Mutating a minibinder against a nuclear transport factor 2 family protein

The target was a nuclear transport factor 2 family protein from Maritalea.

Target sequence: MSMRMHQTLLDLERAILAPNNRANTDFLMNMLTSDFLEVGASGTRYTRANIIEHLREKPGFDGPRSIENFFAKQLSEDTWIVNYRIPETSTQRTSIWQKRGGEWKMRFHQGTVEQKNKALSH

Starting binder: DDDEEEEEEIFRRLRRALRRDPEFRRVLRAAVRSYRRAYGPGSPRAFRQFLRQVFLRYLRRQPL

Predicted complex (target, then binder):
Amino acid sequence: MSMRMHQTLLDLERAILAPNNRANTDFLMNMLTSDFLEVGASGTRYTRANIIEHLREKPGFDGPRSIENFFAKQLSEDTWIVNYRIPETSTQRTSIWQKRGGEWKMRFHQGTVEQKNKALSH
Amino acid sequence: DDDEEEEEEIFRRLRRALRRDPEFRRVLRAAVRSYRRAYGPGSPRAFRQFLRQVFLRYLRRQPL
Repeated sequence: MSMRMHQTLLDLERAILAPNNRANTDFLMNMLTSDFLEVGASGTRYTRANIIEHLREKPGFDGPRSIENFFAKQLSEDTWIVNYRIPETSTQRTSIWQKRGGEWKMRFHQGTVEQKNKALSH
Repeated sequence: DDDEEEEEEIFRRLRRALRRDPEFRRVLRAAVRSYRRAYGPGSPRAFRQFLRQVFLRYLRRQPL
């Protein structure tokens, strides 16, 4: 059971990263909760409406994105947390998935820029 | 090795963005102009690292 959810959530995260889906308003409306919130890797906060507007303009012009080190854990019957890395942007990602109306939807997403070790430039 | 392959992939994506994204072209051109004013031509390695960072910062401006 949990291996199925691990794969299901991985497939859902991959689907959101696909350029064709990112340009598809109906897809995004179905995949994100109405009260969705993202804190982006740049620090900007996005609502579902903000996400849809931005992704329609730039769905993924540089190519597909990869997922590394995918981690998923059930927090409750209707809630899962996932964490993974996107190597193309050198960011860590955390999402909360929530079951609503029998469907899994993303409730929250946060990107964090990885710090390569080191001698800080300051 | 793996670092060289990763860097080549980043620059393939950067070149694709240059071809497809007028905003990125403007951002990169302005950044390069600023860099040249501050540092002159710089070393080839430093300039490539600068280009890489401009591109990554641009990509991180997007949600999800």

All structures and changes in binding were predicted computationally, and none was confirmed by measurement.

The first variant carried R61->N in the binder's third helix, where the arginine hydrogen-bonded through its backbone to target Y46. Per the model, the mutation probably raised affinity, and the variant became the incumbent, the best design so far. The asparagine only grazed target S42, Y46 and H54, and binder D21 and Y58 lost their bonds to target K58. These contacts did not explain the gain.

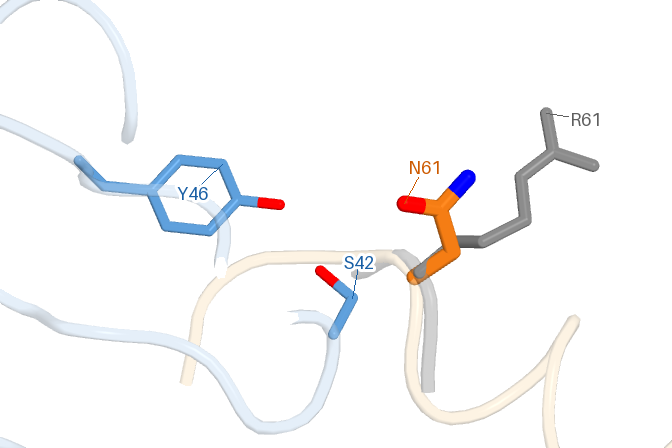
R61->N near target S42 and Y46, with the old side chain in gray, the new in orange and target residues in blue. The close-ups each come from a single predicted structure, whose polar contacts are dashed; the description keeps to bonds found in a majority of the models.

Next came R16->Y/Q62->D/P63->Q. Binder R16, in the first helix, had hydrogen-bonded to the backbone of target D62. In the binder's tail, Q62 and the backbone of P63 had bonded to target R22, while the proline lay against target Y46, I51, H54 and L55. With these mutations, the target was predicted to find the binder a far looser partner. No reliable pose emerged. Losing the proline's rigid, nonpolar ring may have hurt, but no single mutation could be blamed.

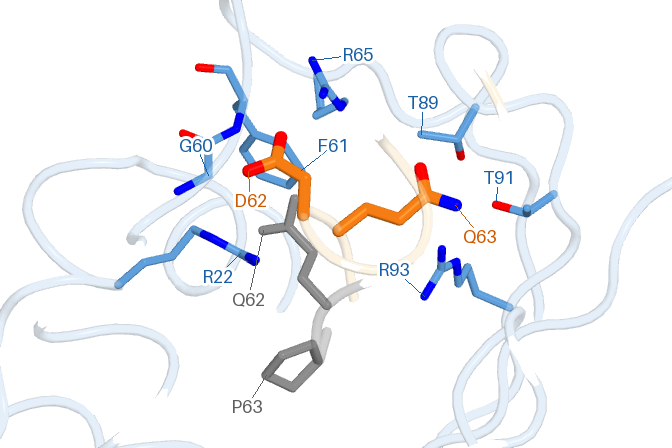
Q62->D and P63->Q, laid onto the earlier design's pose, with target R22, F61, R65 and T89.

L64->M changed the binder's terminal residue, which nestled among target I16, E38, I51 and H109 and made backbone hydrogen bonds to target R22 and E38. Its predicted consequence was weaker binding. Methionine kept those bonds and reached target F36 and M106 but left I51, while binder P63 lost its hold on target R22 and L55. The longer, more flexible side chain may have seated the tail differently.

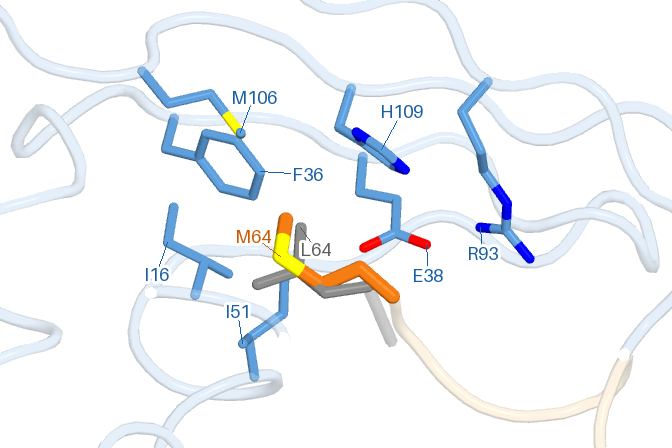
L64->M among target I16, F36, E38, I51, M106 and H109.

In E6->R/L59->Q, the first-helix glutamate had formed salt bridges with target R85 and K116, and the third-helix leucine had rested on target T89. Per the model, the pair probably lowered affinity greatly. Binder R6 found no lasting partner, while Q59 stayed on target T89 and hydrogen-bonded to target D62. Either the charge reversal or the newly polar side chain could have been responsible.

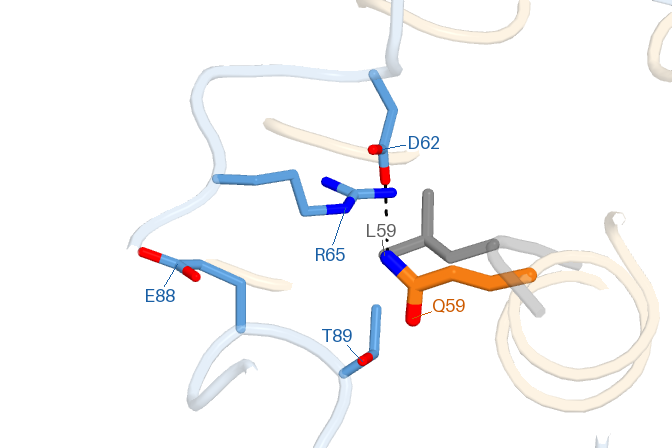
L59->Q beside target D62, R65, E88 and T89.

R60->K replaced a third-helix arginine that lay against target A41, T91 and V113 and hydrogen-bonded to the backbone of target T89. The modelled result was a far looser partner for the target. Lysine retained only the V113 contact. Since the positive charge was conserved, the site probably depended on the shape and hydrogen bonding of arginine's flat guanidinium group.

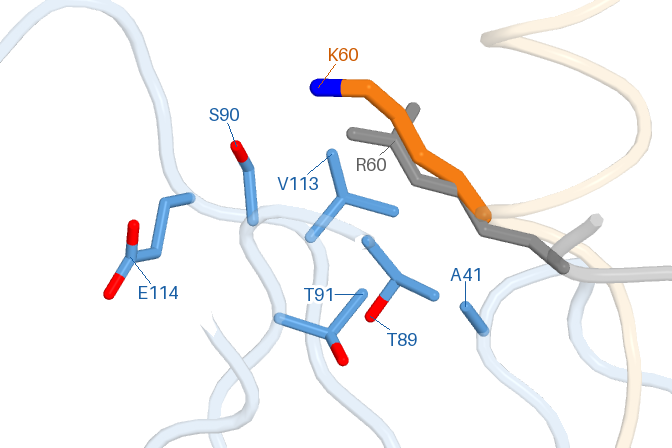
R60->K near target A41, T89, T91 and V113.

L59->Q/L64->M combined mutations of the leucine on target T89 and the terminal leucine by target I16, E38, I51 and H109. Predicted binding worsened sharply. Binder Q59 again bonded to target D62 and M64 reached target F36 and M106, but binder R60 lost its bond to the T89 backbone. The methionine had been unfavorable alone, and the larger decline here suggested a further cost from glutamine.

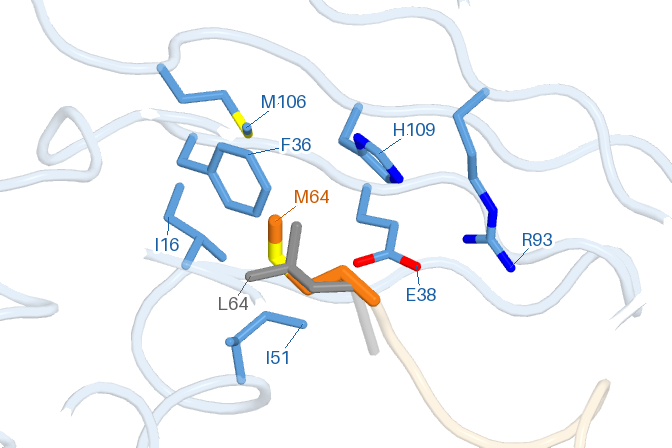
L64->M with target F36, E38, I51, M106 and H109.

The next variant was E6->R/R13->E/L56->V. Binder E6 had paired with target R85 and K116, and L56, in the third helix, had touched target T89. Binder R13, in the first helix, had formed a salt bridge with target D62, bonded to the backbone of target P64 and lain against target E88, close to the like charge of target R65. Per the model, affinity probably fell. Binder R6 now paired with target E68 and E88, E13 rested on target G63, and V56 only skimmed target E88 and T89. The new salt bridges apparently did not offset the losses, though the mutations could not be judged separately.

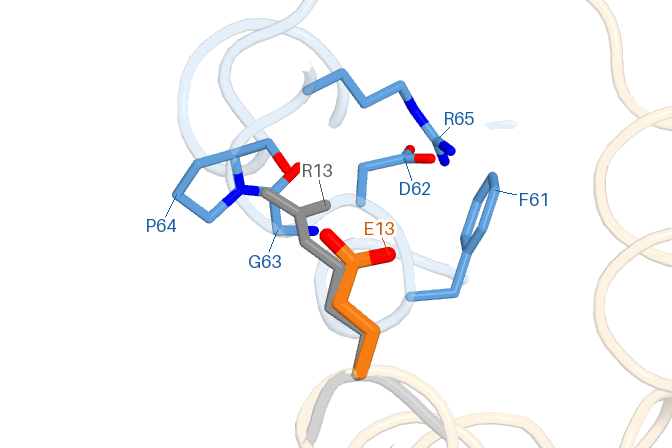
R13->E near target D62, G63, P64 and R65, with the old binder laid onto the new pose.

R16->M/L56->P/L59->R altered the arginine bonded to the backbone of target D62 and both leucines on target T89. The target was expected to find this variant a much looser partner. Binder M16 merely brushed target F61, and P56 made no stable contact. Binder R59 formed a salt bridge with target D62 and bonded to the D62 and P64 backbone, but came near target R65, while binder R13 lost its own links to D62 and P64. Competition between the binder's arginines and a proline's distortion of the helix were both plausible causes.

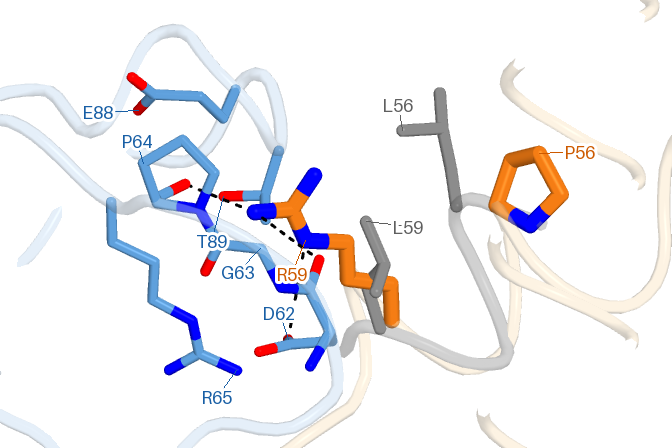
L59->R and L56->P beside target D62, P64, R65, E88 and T89.

L59->Q was then made alone, at the leucine resting on target T89. Its computed consequence was much weaker binding. Glutamine kept that contact and once more hydrogen-bonded to target D62, while binder E6, E23 and P63 lost interactions with target R85, K58 and R22, respectively. This mutation was thus sufficient for a large predicted decline, probably because the added bond did not repay the cost of putting an amide where a nonpolar group had fitted.

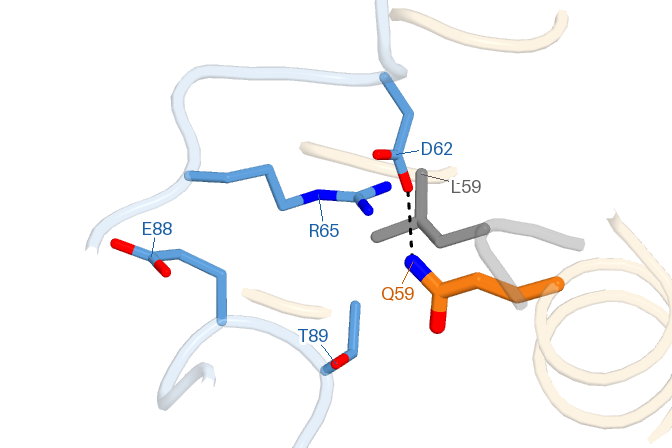
L59->Q with target D62 and T89.

E6->D/R16->L/Q62->Y changed the binder residues that engaged, in turn, target R85 and K116, the backbone of target D62, and target R22. Per the model, affinity probably dropped steeply. The variant had no dependable placement on the target, so the cause remained open. Like the earlier variant that lacked a pose, it had replaced both binder R16 and Q62.

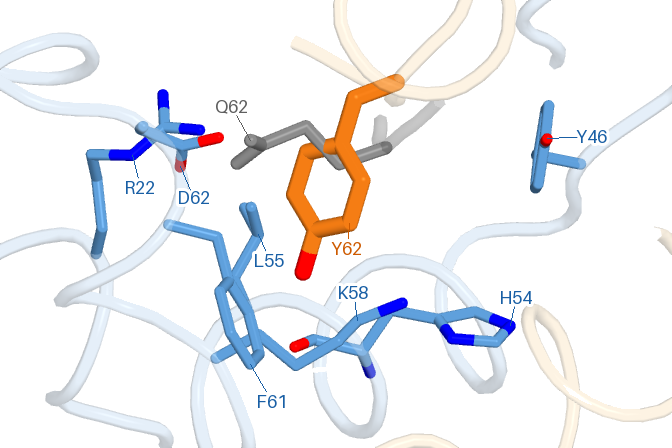
Q62->Y near target R22, Y46, H54, L55 and K58.

R13->E/L64->M replaced the arginine paired with target D62 and the terminal leucine held by target I16, E38, I51 and H109. These mutations were predicted to give the target a far looser partner. Again no trustworthy pose was obtained. Disturbing the first helix and the tail together may have been too much for this incumbent, but there were no contacts to test that idea against.

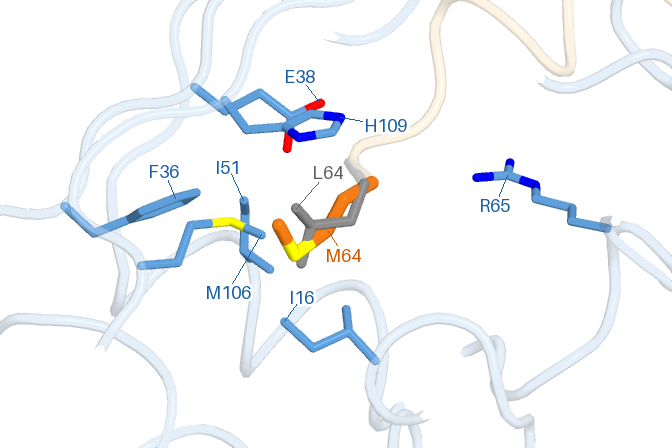
L64->M near target I16, F36, E38, I51 and H109.

R60->M returned to the arginine lying on target A41, T91 and V113 and bonded to the T89 backbone. Modelled binding worsened greatly. Like lysine, methionine touched only V113. A flexible chain, whether charged or neutral, seemed a poor substitute for a flat group able to donate a hydrogen bond.

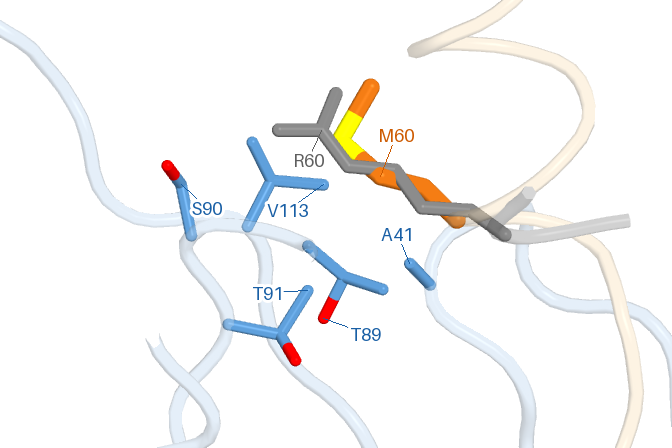
R60->M beside target A41, T89, T91 and V113.

In R13->P/L59->V, the arginine had engaged target D62, P64 and E88, and the leucine target T89. Per the model, the pair probably lowered affinity. Binder P13 kept only the contact with target E88, while V59 lay against target F61 and T89. The decline was milder than with glutamine or arginine at position 59, consistent with a preference for nonpolar residues there. The proline's lost polar contacts, or its strain on the helix, could also have accounted for the drop.

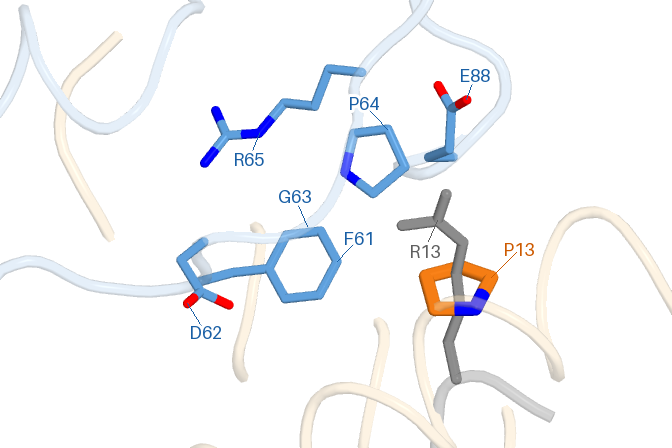
R13->P near target D62, G63, P64 and E88.

E6->R/R60->H/L64->M replaced the glutamate paired with target R85 and K116, the arginine on target A41, T89, T91 and V113, and the terminal leucine by target I16, E38, I51 and H109. The target was predicted to find this a tighter partner, and it became the incumbent. Binder H60 kept the A41 and V113 contacts and the bond to the T89 backbone, and added a backbone-to-backbone hydrogen bond with target S42. Binder M64 lay among target I16, F36, I51, M106 and H109, while R6 had no persistent contact. Histidine's flat, hydrogen-bonding ring may have supplied what lysine and methionine could not, but it was never tested alone, and the gain belonged to the combination.

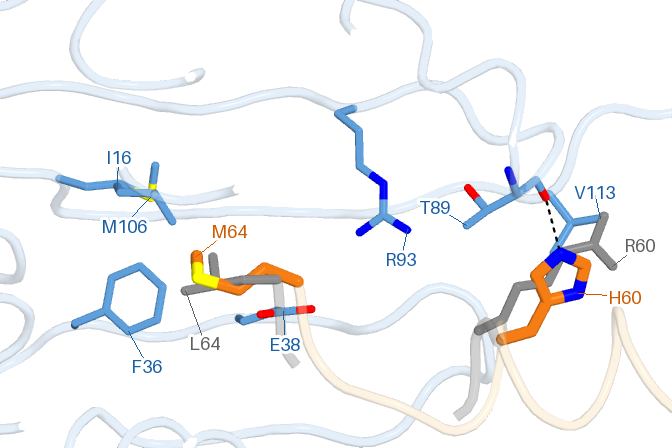
L64->M and R60->H with target I16, F36, T89, M106 and V113.

I10->L/R13->E changed the first helix of this incumbent. The isoleucine had made no lasting target contact, whereas the arginine had paired with target D62, touched target E88 and bonded to the backbone of target D62, G63 and P64. Predicted binding improved, and both mutations were carried forward. Binder L10 lightly touched target E88. Binder E13 lay on target D62 and G63 and formed a salt bridge with target R65, while binder R20 took up a salt bridge with D62. This exchange of charge partners may have helped, but R13->E had also appeared in variants that fared worse, so any benefit probably depended on the surrounding sequence.

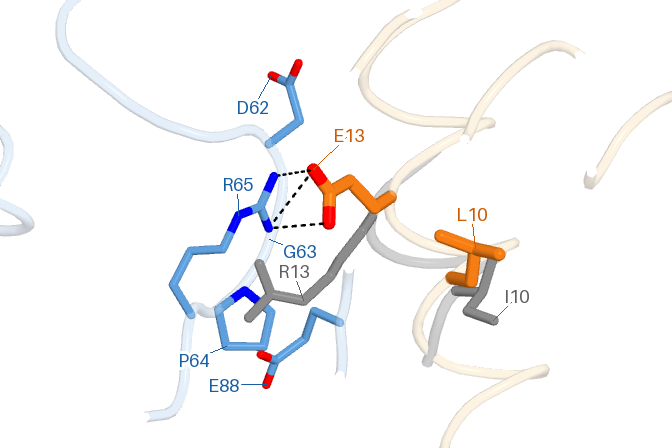
R13->E and I10->L beside target D62, G63, R65 and E88.

L56->V shortened a third-helix leucine resting on target T89. Per the model, it probably lowered affinity, and the incumbent stood. Valine still touched T89, but binder E13 and R16 lost, respectively, their packing and backbone bond with target D62, although R16 gained a salt bridge there. Valine's shorter reach and weaker preference for helices may have shifted the fit.

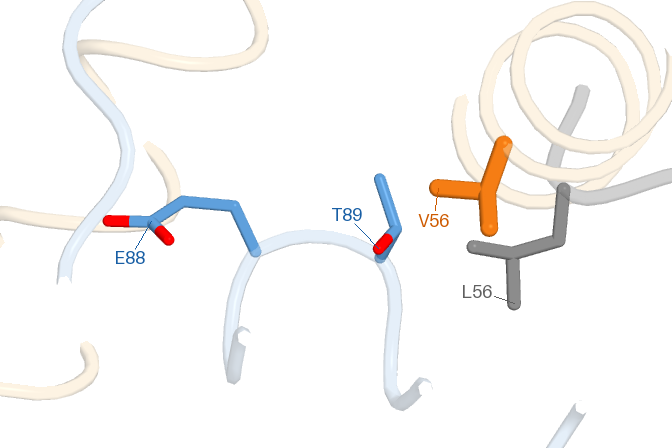
L56->V near target E88 and T89.

The best design therefore carried E6->R/I10->L/R13->E/R60->H/R61->N/L64->M. It had a confidently modelled interface and was predicted to bind far better than the starting binder.

Final binder: DDDEEREEELFRELRRALRRDPEFRRVLRAAVRSYRRAYGPGSPRAFRQFLRQVFLRYLHNQPM

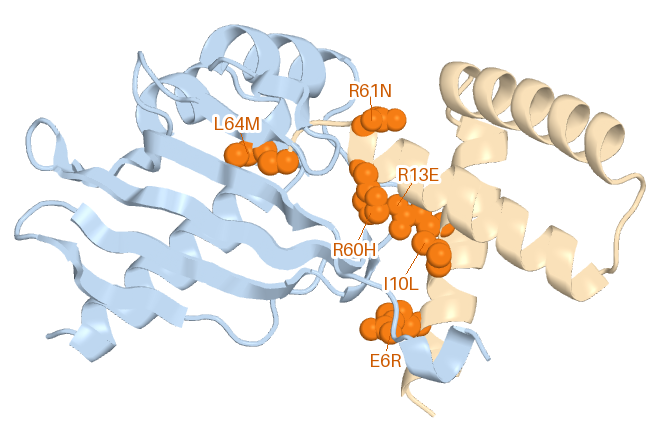
The final complex, with the target in pale blue, the binder in pale orange and side chains that differ from the start as orange spheres.

The predictions favored an interface carried by the binder's third helix and tail. Positions 56 and 59 suited leucine against target T89. Position 60 suited a flat hydrogen-bond donor, arginine or histidine, that covered target A41 and V113 and reached the T89 backbone. Asparagine was preferred to arginine at 61, and in the best design it bonded to target S42 and Y46. Proline remained at 63 against target Y46, I51 and H54. Position 64 held a sizeable nonpolar residue near target M106 and H109, with its backbone bonded to target R22 and E38, and methionine succeeded there only in combination.

On the first helix and the loop after it, the predictions favored charges matched to the target's K58 to R65 loop: binder E13 with target R65, R16 and R20 with target D62, and D21 with target K58. They disfavored glutamine at 59, valine at 56, and lysine or methionine at 60. Variants that placed proline in a helix, put arginine at 59 or replaced R16 and Q62 together also fared poorly, though none of those mutations was isolated.